Designing an antibody Fv against a DUF1905 domain-containing protein

The starting design is an antibody Fv that sits across the strands of a DUF1905 domain-containing protein from Pseudomonadota. Nothing here has been measured at the bench: the structures and all changes in binding are computed.

Target sequence: MTHPAPEHWAIDAGDADVALLDVPPAEARARRFEIDVRFVVRCPDRLAEAWHALTVELDGKRHWQRRIPTSNPGQTDSLDYHCRVEVPAGAPLRIRALAQAHGARRLQLRIDAEEA

Starting design: VH: EVQLVESGGGLVQPGGSLRLSCAASGFTFSNHQMNWVRQAPGKGLEWVGEIKNKAWLGTTHYAESVKGRFTISRDDSKNSLYLQMNSLKTEDTAVYYCARDLYDFGDFDNDEFGFDPWGQGTTVTVSS VL: DIVMTQTPLSLSVTPGQPASISCKSSQSLLKYEDHYSLNWVLQKPGQSPQRLIYEASNRASGVPDRFSGSGSGTDFTLKISRVEAEDVGVYYCMQDYRLTTFGQGTKLEIK

Predicted complex (target, then binder):
Amino acid sequence: MTHPAPEHWAIDAGDADVALLDVPPAEARARRFEIDVRFVVRCPDRLAEAWHALTVELDGKRHWQRRIPTSNPGQTDSLDYHCRVEVPAGAPLRIRALAQAHGARRLQLRIDAEEA
Amino acid sequence: EVQLVESGGGLVQPGGSLRLSCAASGFTFSNHQMNWVRQAPGKGLEWVGEIKNKAWLGTTHYAESVKGRFTISRDDSKNSLYLQMNSLKTEDTAVYYCARDLYDFGDFDNDEFGFDPWGQGTTVTVSS
Amino acid sequence: DIVMTQTPLSLSVTPGQPASISCKSSQSLLKYEDHYSLNWVLQKPGQSPQRLIYEASNRASGVPDRFSGSGSGTDFTLKISRVEAEDVGVYYCMQDYRLTTFGQGTKLEIK
């Protein structure tokens, strides 16, 4: 007899502007996930009204968003989001991240969902 | 002007079927999740189900009371939302509303949430 | 399956007097910081429901400032500072944190 191992779900969408992570249902148990979303941009050598933004949705509902001026000329900058979500037995969880940049170049968009 | 108009309600016998329509205008329909909500006579509001926008591949979710009997679909080219109701029961008698979820996938500056607008409703009566 | 519980279910108020409606959720509706997936909806007699308050405390366009929403976590309140005759109807709290569920409704009447 084995206990279920804690789940870890992840997607690395590279420089894409959308990442979608599907966590399928667990019929026999409720689950709690720690969700981490990371968006990284390459900053231009000269910052002229550069910005980047990250939106996180859970099951199609806008859960969080933020838009900030891009800094660190010639290097990278990021937006990170963390939340905790409880998922009832038999329920799925779909996590979507949307990354936007202006005057900076998208480098990485990654979602992690780790069962606590 | 943003508008939702339901149609297709009527009288149907138990075990019968009925298809409701909701015509949308005045907004980018394909960017929005849509909902069906019903209200039995003299009762409160009961969520029936939802259909996600195309970014979520049009995924549907249903209240347990209708799961397996009702099917929500949409046709973005016609700005239309549908509710196919099968195996109808007397407890399905209600006014059926469609409602737009205000969250607009294509507008990151939008800070508004909730259901707006609601349609005027269409009445379904399930009776022998 | 987030359960929304409203109290009272019925409220009779003299015009000009305040009214208060409580809504409790079976789990936290916190999205982030001070943002909650809690809405208030009004259905006036013979009319379709209409949006009143979103994100617990923001009035929808056209809603008079005598309406205010507050609360956090699992406990939310709608207040009307001075009830007017046009305020009669049924008030529902509605969560859209995961799927959508409504409270039972609170019927507001004028004495």
């Amino acid at each position: 007899m084995t206990h279920p191992a804690p789940e870890h779900w992840a997607i690395d969408a590279g420089d894409a502007d959308v990442a979608l992570l599907d966590v399928p249902p667990a019929e026999a148990r409720a689950r709690r996930f720690e969700i981490d979303v990371r968006f990284v941009v390459r900053c231009p050598d000269r910052l002229a009204e550069a910005w980047h933004a990250l939106t996180v949705e859970l099951d199609g509902k806008r859960h969080w968003q933020r838009r900030i001026p891009t800094s660190n000329p010639g290097q990278t900058d990021s937006l990170d989001y963390h939340c905790r979500v409880e998922v009832p037995a038999g329920a799925p969880l779909r996590i979507r991240a949307l990354a936007q940049a202006h005057g900076a170049r998208r480098l990485q968009l990654r979602i992690d969902a780790e069962e606590a | 002007e943003v508008q939702l108009v339901e149609s297709g309600g009527g009288l149907v016998q138990p075990g019968g079927s009925l298809r409701l329509s909701c015509a949308a205008s005045g907004f980018t329909f394909s960017n929005h999740q849509m909902n069906w909500v019903r209200q039995a006579p003299g009762k409160g509001l009961e969520w029936v189900g939802e259909i996600k926008n195309k970014a979520w591949l049009g995924t549907t979710h249903y209240a347990e009371s209708v799961k397996g009997r009702f099917t929500i679909s949409r046709d973005d080219s016609k700005n239309s939302l549908y509710l196919q109701m099968n195996s109808l029961k007397t407890e399905d008698t209600a006014v059926y509303y469609c409602a737009r979820d205000l969250y607009d996938f294509g507008d990151f500056d939008n800070d508004e949430f909730g259901f707006d607008p609601w349609g005027q409703g269409t009445t379904v009566t399930v009776s022998s | 399956d987030i359960v929304m519980t409203q109290t009272p279910l019925s409220l009779s108020v003299t015009p000009g007097q305040p009214a208060s409606i409580s809504c409790k959720s079976s789990q936290s509706l916190l999205k982030y910081e001070d943002h909650y997936s809690l809405n208030w909806v009004l259905q006036k007699p013979g009319q379709s429901p209409q949006r009143l308050i979103y994100e617990a405390s923001n009035r929808a366009s056209g809603v008079p400032d005598r309406f205010s929403g507050s609360g956090s976590g699992t406990d939310f309140t709608l207040k009307i500072s001075r009830v007017e005759a046009e305020d009669v109807g049924v008030y529902y709290c509605m969560q859209d944190y995961r799927l959508t569920t409504f409270g039972q409704g609170t019927k507001l009447e004028i004495k």

The prefixes H: and L: mark the binder's heavy and light chains, and unprefixed residues belong to the target. Numbering is sequential along each chain.

In CDR-H2, H:Trp56 lies against Leu20, Glu57, Gly60, Arg94 and Arg96. From CDR-H3, H:Tyr103 hydrogen-bonds to Glu57 and leans on Arg62, H:Phe105 rests on Arg96, and H:Asp101 pairs with Lys61. In CDR-L1, L:Tyr32 covers His63 and Trp64, while L:Glu33 forms a salt bridge with Arg66. Each mutant is made from, and compared with, the best design so far, called the working design.

1. The mutant combining H:p.Glu50Tyr, H:p.Tyr103Thr and L:p.Tyr32Lys is predicted to bind far worse. It cannot be placed reliably on the target, so its contacts are unknown. Losing the tyrosine rings at Glu57 and Arg62 and at His63 and Trp64 is a plausible cause, but the replacements cannot be judged separately.

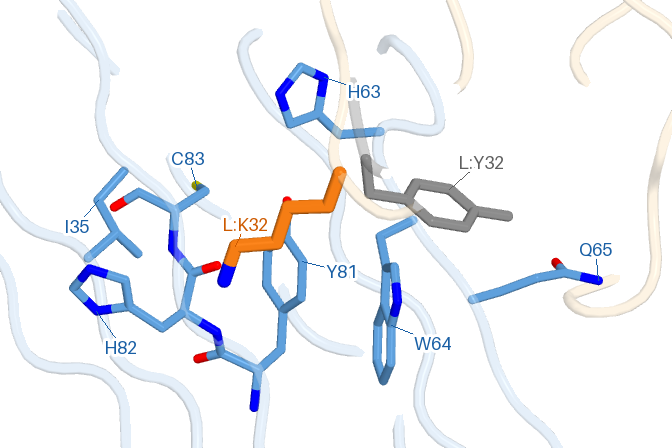
L:p.Tyr32Lys laid onto the earlier pose near His63 and Trp64, with the old side chain gray, the new one orange and target residues blue. The close-ups each come from a single predicted structure, whose polar contacts are dashed; some don't hold up in repeat predictions, and the text doesn't count them.

2. With H:p.Trp56Gln, L:p.Lys31Leu and L:p.Arg98Met, predicted affinity decreases. These remove the broadly engaged tryptophan, a lysine resting on His63 and an arginine that only grazes the target. No dependable pose emerges to show which loss matters, and the starting design stays.

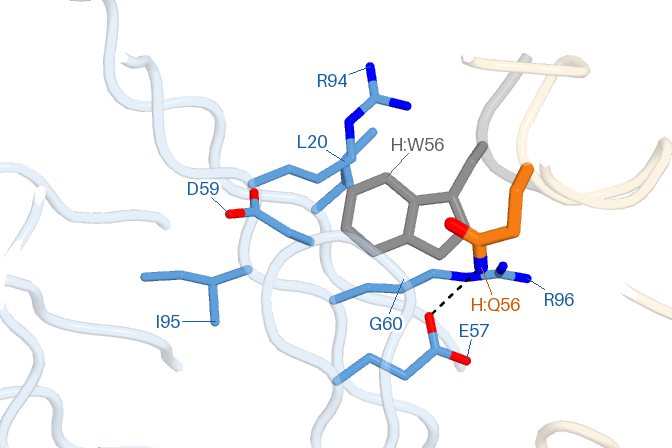
H:p.Trp56Gln among the target's Leu20, Glu57, Arg94 and Arg96.

3. On its own, H:p.Trp56Asn is expected to enhance affinity greatly. Asparagine keeps the backbone hydrogen bond to Arg94 but gives up the ring's packing and its bond to Glu57. The Fv shifts, moving H:Tyr103 and H:Phe113 from Arg62 to His63 and bringing L:Lys31 against Arg62. Perhaps the bulky indole, for all its contacts, holds the binder in a less favorable position. This becomes the working design.

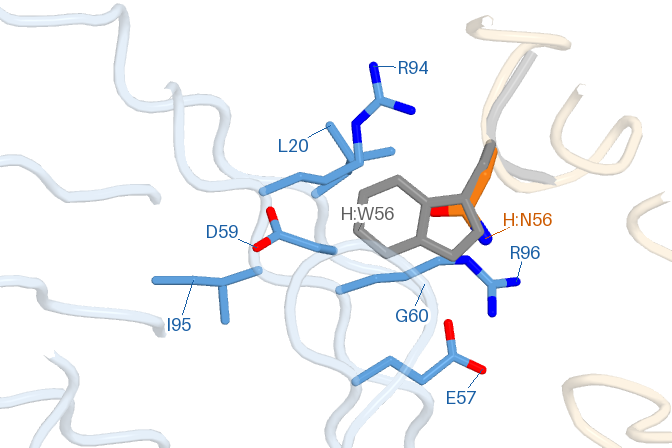
H:p.Trp56Asn with the target's Glu57, Gly60, Arg94 and Arg96.

4. Predicted affinity is essentially unchanged by L:p.Thr100Ser. Threonine only brushes Lys61, whereas serine hydrogen-bonds to it. Such a bond may do little more than replace one to water, and the replacement is not kept.

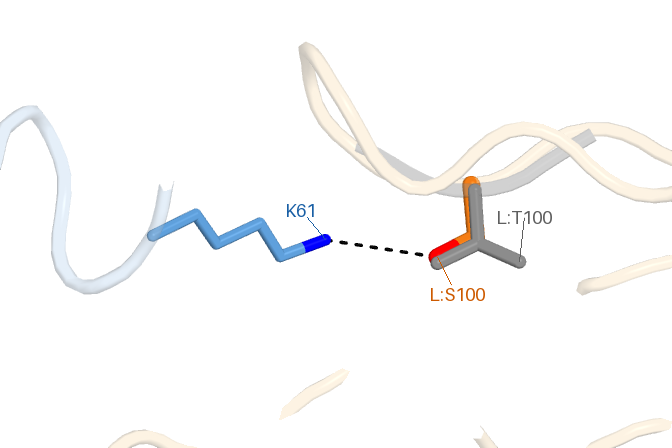
L:p.Thr100Ser beside the target's Lys61.

5. Together, H:p.Gly106Tyr and L:p.Tyr97Trp are expected to reduce affinity. Where glycine hardly reaches the target, H:Tyr106 hydrogen-bonds to Arg96. However, L:Trp97 rests on Arg62 without the former backbone hydrogen bond, and H:Asn56 and H:Thr59 let go of Arg94, although the H:Ala55 backbone picks it up. The losses seem to outweigh the gains, and the pair is dropped.

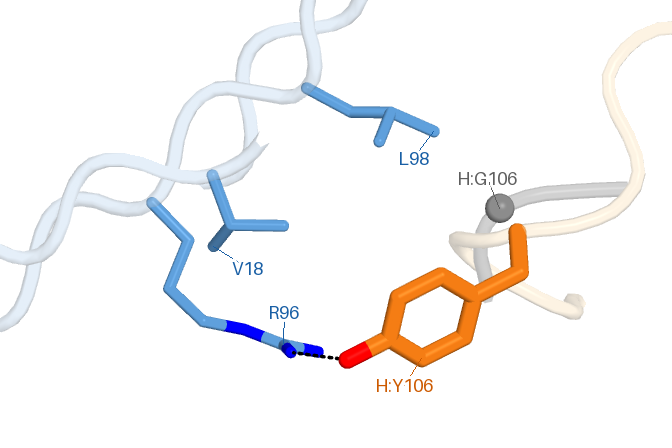
H:p.Gly106Tyr near the target's Val18, Arg96 and Leu98.

6. Taken alone, H:p.Gly106Tyr gives a mutant predicted to bind worse. The new ring lies on Leu98, but H:Thr59 loses its bond to Arg94, and Arg62 loses both L:Lys31 and the backbone bond from L:Tyr97. In this background, making room for the ring appears to disturb contacts elsewhere.

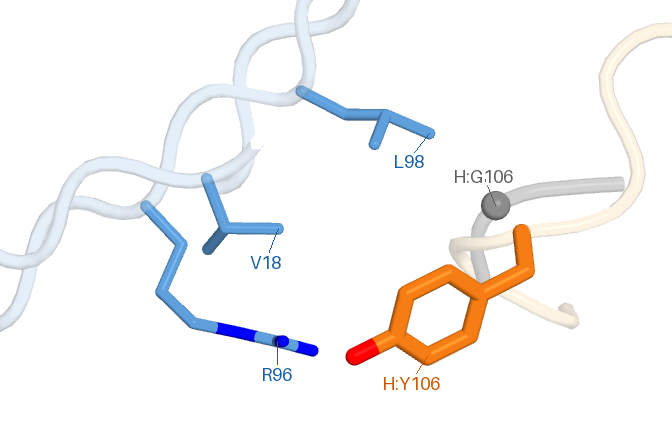
H:p.Gly106Tyr with the target's Val18, Arg96 and Leu98 alongside.

7. Predicted affinity decreases sharply with H:p.Asn56Lys. Asparagine holds Arg94 through a backbone hydrogen bond, while the lysine mutant has no trustworthy pose. A long, positive side chain near Arg94 and Arg96 probably brings repulsion as well as crowding.

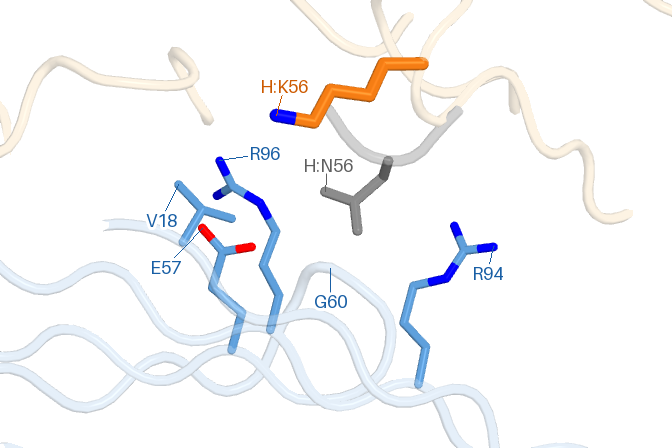
H:p.Asn56Lys laid onto the earlier pose near the target's Glu57, Arg94 and Arg96.

8. L:p.Asp96Trp is expected to reduce affinity substantially. Tryptophan presses against Lys61, which the aspartate scarcely meets, but the salt bridge from H:Glu50 to Lys61 disappears, as does the backbone bond from H:Phe108 to Gln65. A large ring is likely a poor substitute for acidic surroundings at this lysine.

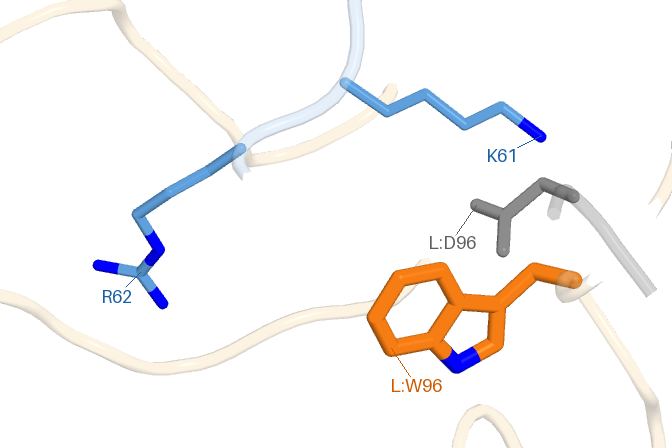
L:p.Asp96Trp next to the target's Lys61 and Arg62.

9. The mutant carrying H:p.Lys52Arg and L:p.Tyr97Pro is predicted to bind much worse. Arginine preserves the hydrogen bond to the Asp59 backbone, but proline gives up the tyrosine's packing and backbone bond at Arg62. The links from L:Leu99 to Lys61 and L:Glu33 to Arg66 also go. Proline lacks an amide hydrogen and may distort CDR-L3, though its effect is not isolated here.

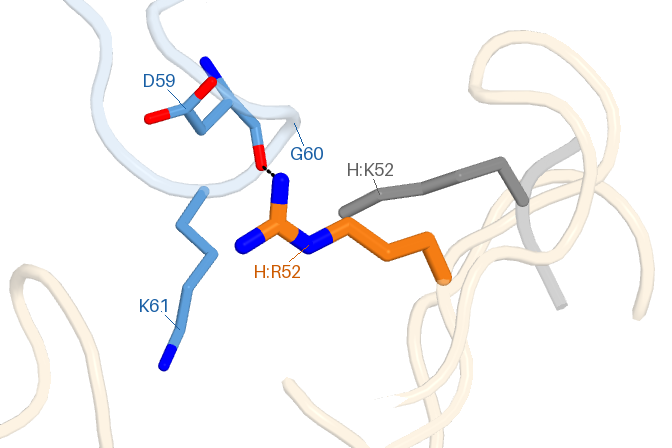
H:p.Lys52Arg by the target's Asp59, Gly60 and Lys61.

10. With H:p.Tyr103His, predicted affinity decreases steeply. Tyrosine sits against His63, whereas histidine settles on Arg62 in a shifted pose. H:Phe105 leaves Glu57, and the bonds from H:Thr59 to Arg94 and H:Phe108 to Gln65 break. The smaller, more polar ring apparently cannot keep CDR-H3 seated the same way.

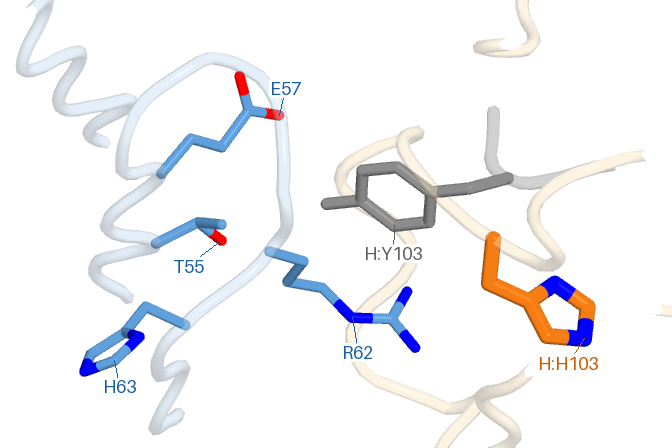
H:p.Tyr103His with the target's Thr55, Glu57, Arg62 and His63.

11. H:p.Phe105Arg is expected to reduce affinity greatly. Phenylalanine lies against Glu57 and Gly60. Arginine gains a salt bridge with Glu57, but it also puts positive charge beside Arg96, and H:Glu50 loses its pairing with Lys61. The basic neighbors of Glu57 probably make it a costly partner for a cation.

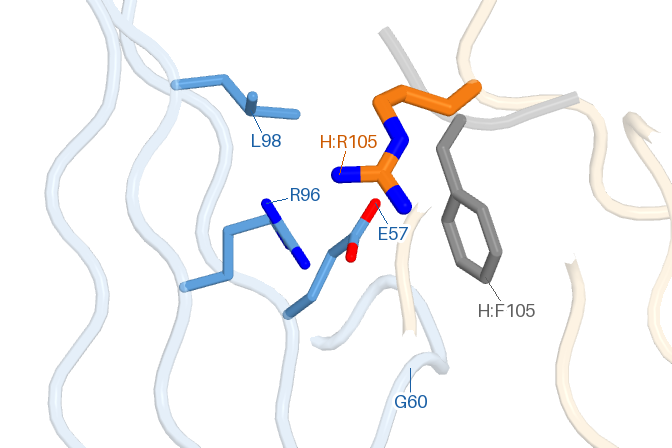
H:p.Phe105Arg among the target's Glu57, Gly60, Arg96 and Leu98.

12. When H:p.Gly106Tyr, H:p.Phe113Tyr and L:p.Lys31Val come together, predicted affinity increases. H:Tyr106 hydrogen-bonds to Arg96, and H:Tyr113 trades His63 for packing against Arg62 and a hydrogen bond to Gln65. L:Val31 covers His63 as well as Arg62, without lysine's positive charge. These gains seem to offset hydrogen bonds lost in CDR-H2. Since H:Tyr106 alone is unfavorable in mutant 6, the benefit presumably depends on one or both companions. All three enter the working design.

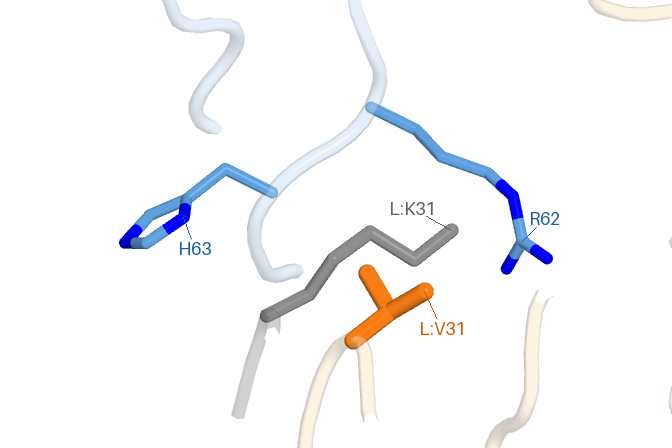
L:p.Lys31Val beside the target's Arg62 and His63.

13. The L:p.Tyr32Lys mutant is predicted to bind far worse. Tyrosine spans His63 and Trp64. Lysine stays on His63 and bonds to its backbone, but no longer covers Trp64, and H:Tyr106 loses its bond to Arg96. This suggests that the patch suits an aromatic ring, which may also explain part of mutant 1.

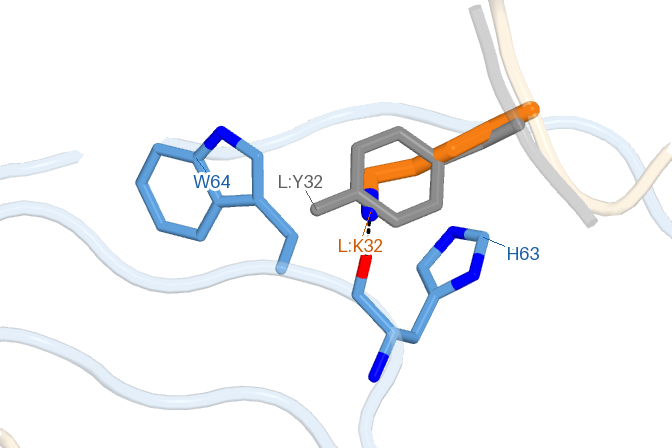
L:p.Tyr32Lys at the target's His63 and Trp64, with the old binder laid onto the new pose.

14. Pairing H:p.Lys52Leu with H:p.Ala55Glu is expected to enhance affinity. Leucine removes a positive charge close to Lys61, and glutamate adds a negative one near Arg96, though alanine's backbone bond to Arg94 is lost. Both new residues only skim the target, yet H:Asn56 and H:Thr59 regain bonds to Arg94, and H:Asn56 meets Arg96. Better charge matching is a reasonable explanation, with neither replacement isolated. Both are carried forward.

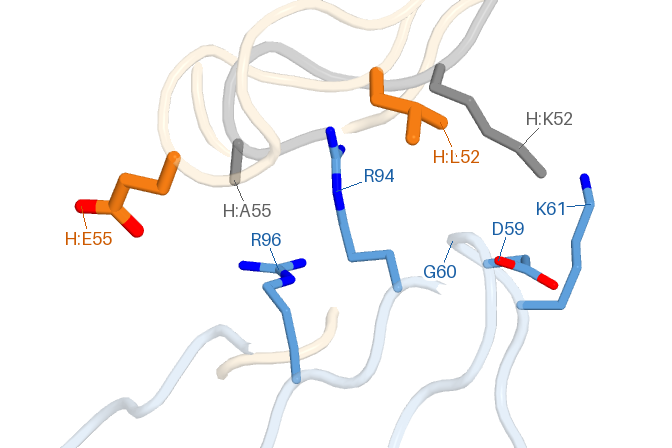
H:p.Lys52Leu and H:p.Ala55Glu near the target's Gly60, Lys61, Arg94 and Arg96.

15. Predicted affinity decreases with H:p.Phe105Tyr. Phenylalanine now nestles among Val18, Thr55, Glu57, Arg96, Ala97 and Leu98, of which tyrosine keeps only Leu98. The added hydroxyl probably does not fit, and a new salt bridge from H:Glu55 to Arg96 fails to make up the difference.

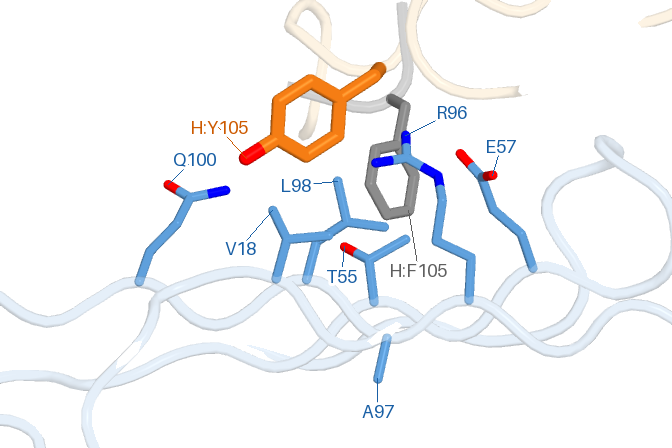
H:p.Phe105Tyr with the target's Val18, Thr55, Glu57, Arg96 and Leu98.

16. Combining H:p.Tyr103Arg, H:p.Phe105Tyr and H:p.Tyr106Phe is expected to reduce affinity severely. Without a credible pose, only the old contacts offer clues. The mutant removes the hydroxyls available to Glu57 and Arg96, adds positive charge near Arg62 and repeats the replacement of mutant 15. Any of these could contribute.

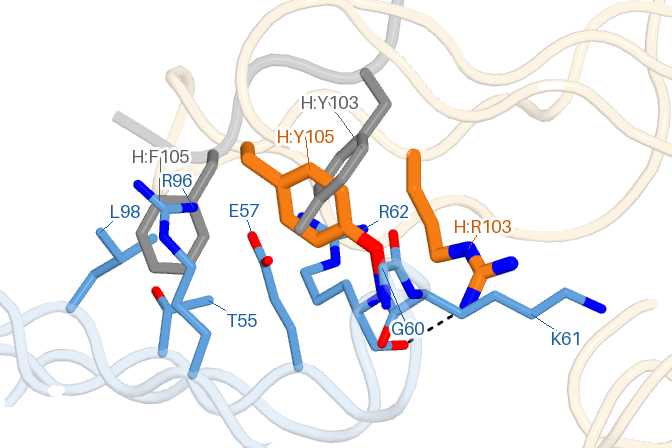
H:p.Phe105Tyr and H:p.Tyr103Arg near the target's Glu57, Arg62, Arg96 and Leu98.

17. With H:p.Asn53Tyr, the Fv is predicted to bind worse. Asparagine hardly meets Arg96, while tyrosine lies against it and hydrogen-bonds to it. Meanwhile, H:Glu50 loses its salt bridge to Lys61, H:Tyr106 its backbone bond to Gln100, and L:Val31 its contact with Arg62. The local gain seems to cost more elsewhere, so asparagine stays.

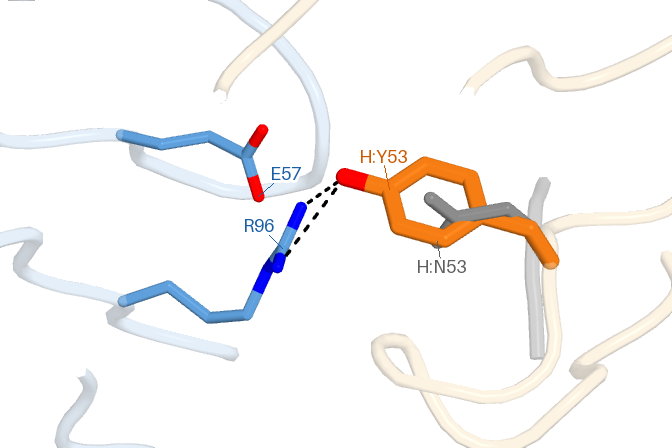
H:p.Asn53Tyr beside the target's Glu57 and Arg96.

The best design overall is mutant 14, which has a confidently modelled interface and is predicted to bind far better than the start. It carries H:p.Lys52Leu, H:p.Ala55Glu, H:p.Trp56Asn, H:p.Gly106Tyr, H:p.Phe113Tyr and L:p.Lys31Val.

Final design: VH: EVQLVESGGGLVQPGGSLRLSCAASGFTFSNHQMNWVRQAPGKGLEWVGEILNKENLGTTHYAESVKGRFTISRDDSKNSLYLQMNSLKTEDTAVYYCARDLYDFYDFDNDEYGFDPWGQGTTVTVSS VL: DIVMTQTPLSLSVTPGQPASISCKSSQSLLVYEDHYSLNWVLQKPGQSPQRLIYEASNRASGVPDRFSGSGSGTDFTLKISRVEAEDVGVYYCMQDYRLTTFGQGTKLEIK

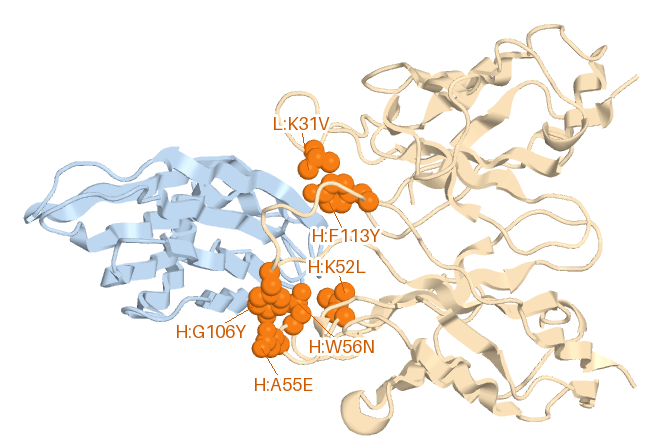
The final complex, with the target pale blue, the binder pale orange and side chains that differ from the start as orange spheres.

So what does this target want? Its site is rich in basic residues, and the predictions favor meeting them with aromatic rings, neutral hydrogen-bonding groups and acids. In CDR-H3, that means H:Tyr103 at Glu57 and Arg62, H:Phe105 among Val18, Thr55 and Leu98, and H:Phe108 along Gln65 to Arg67. In CDR-L1, it means keeping the ring of L:Tyr32 over His63 and Trp64. The clearest single gain is the compact, neutral H:Asn56, which ends up hydrogen-bonded to Glu57, Arg94 and Arg96.

H:Tyr106, H:Tyr113 and L:Val31 are favored as a set, as are H:Leu52 and H:Glu55. Acids complete the modelled interface, with H:Glu50 at Lys61, L:Glu55 at Arg62, L:Glu33 at Arg66 and H:Asp109 at Arg67, though none of these salt-bridging residues is varied alone.

The predictions argue against positive charge at H:56, H:105 and L:32, large rings at H:53 and L:96, and even the mild-looking changes to histidine at H:103 or tyrosine at H:105. They also favor judging a replacement by the whole interface, because a new contact at one position often comes with losses at others.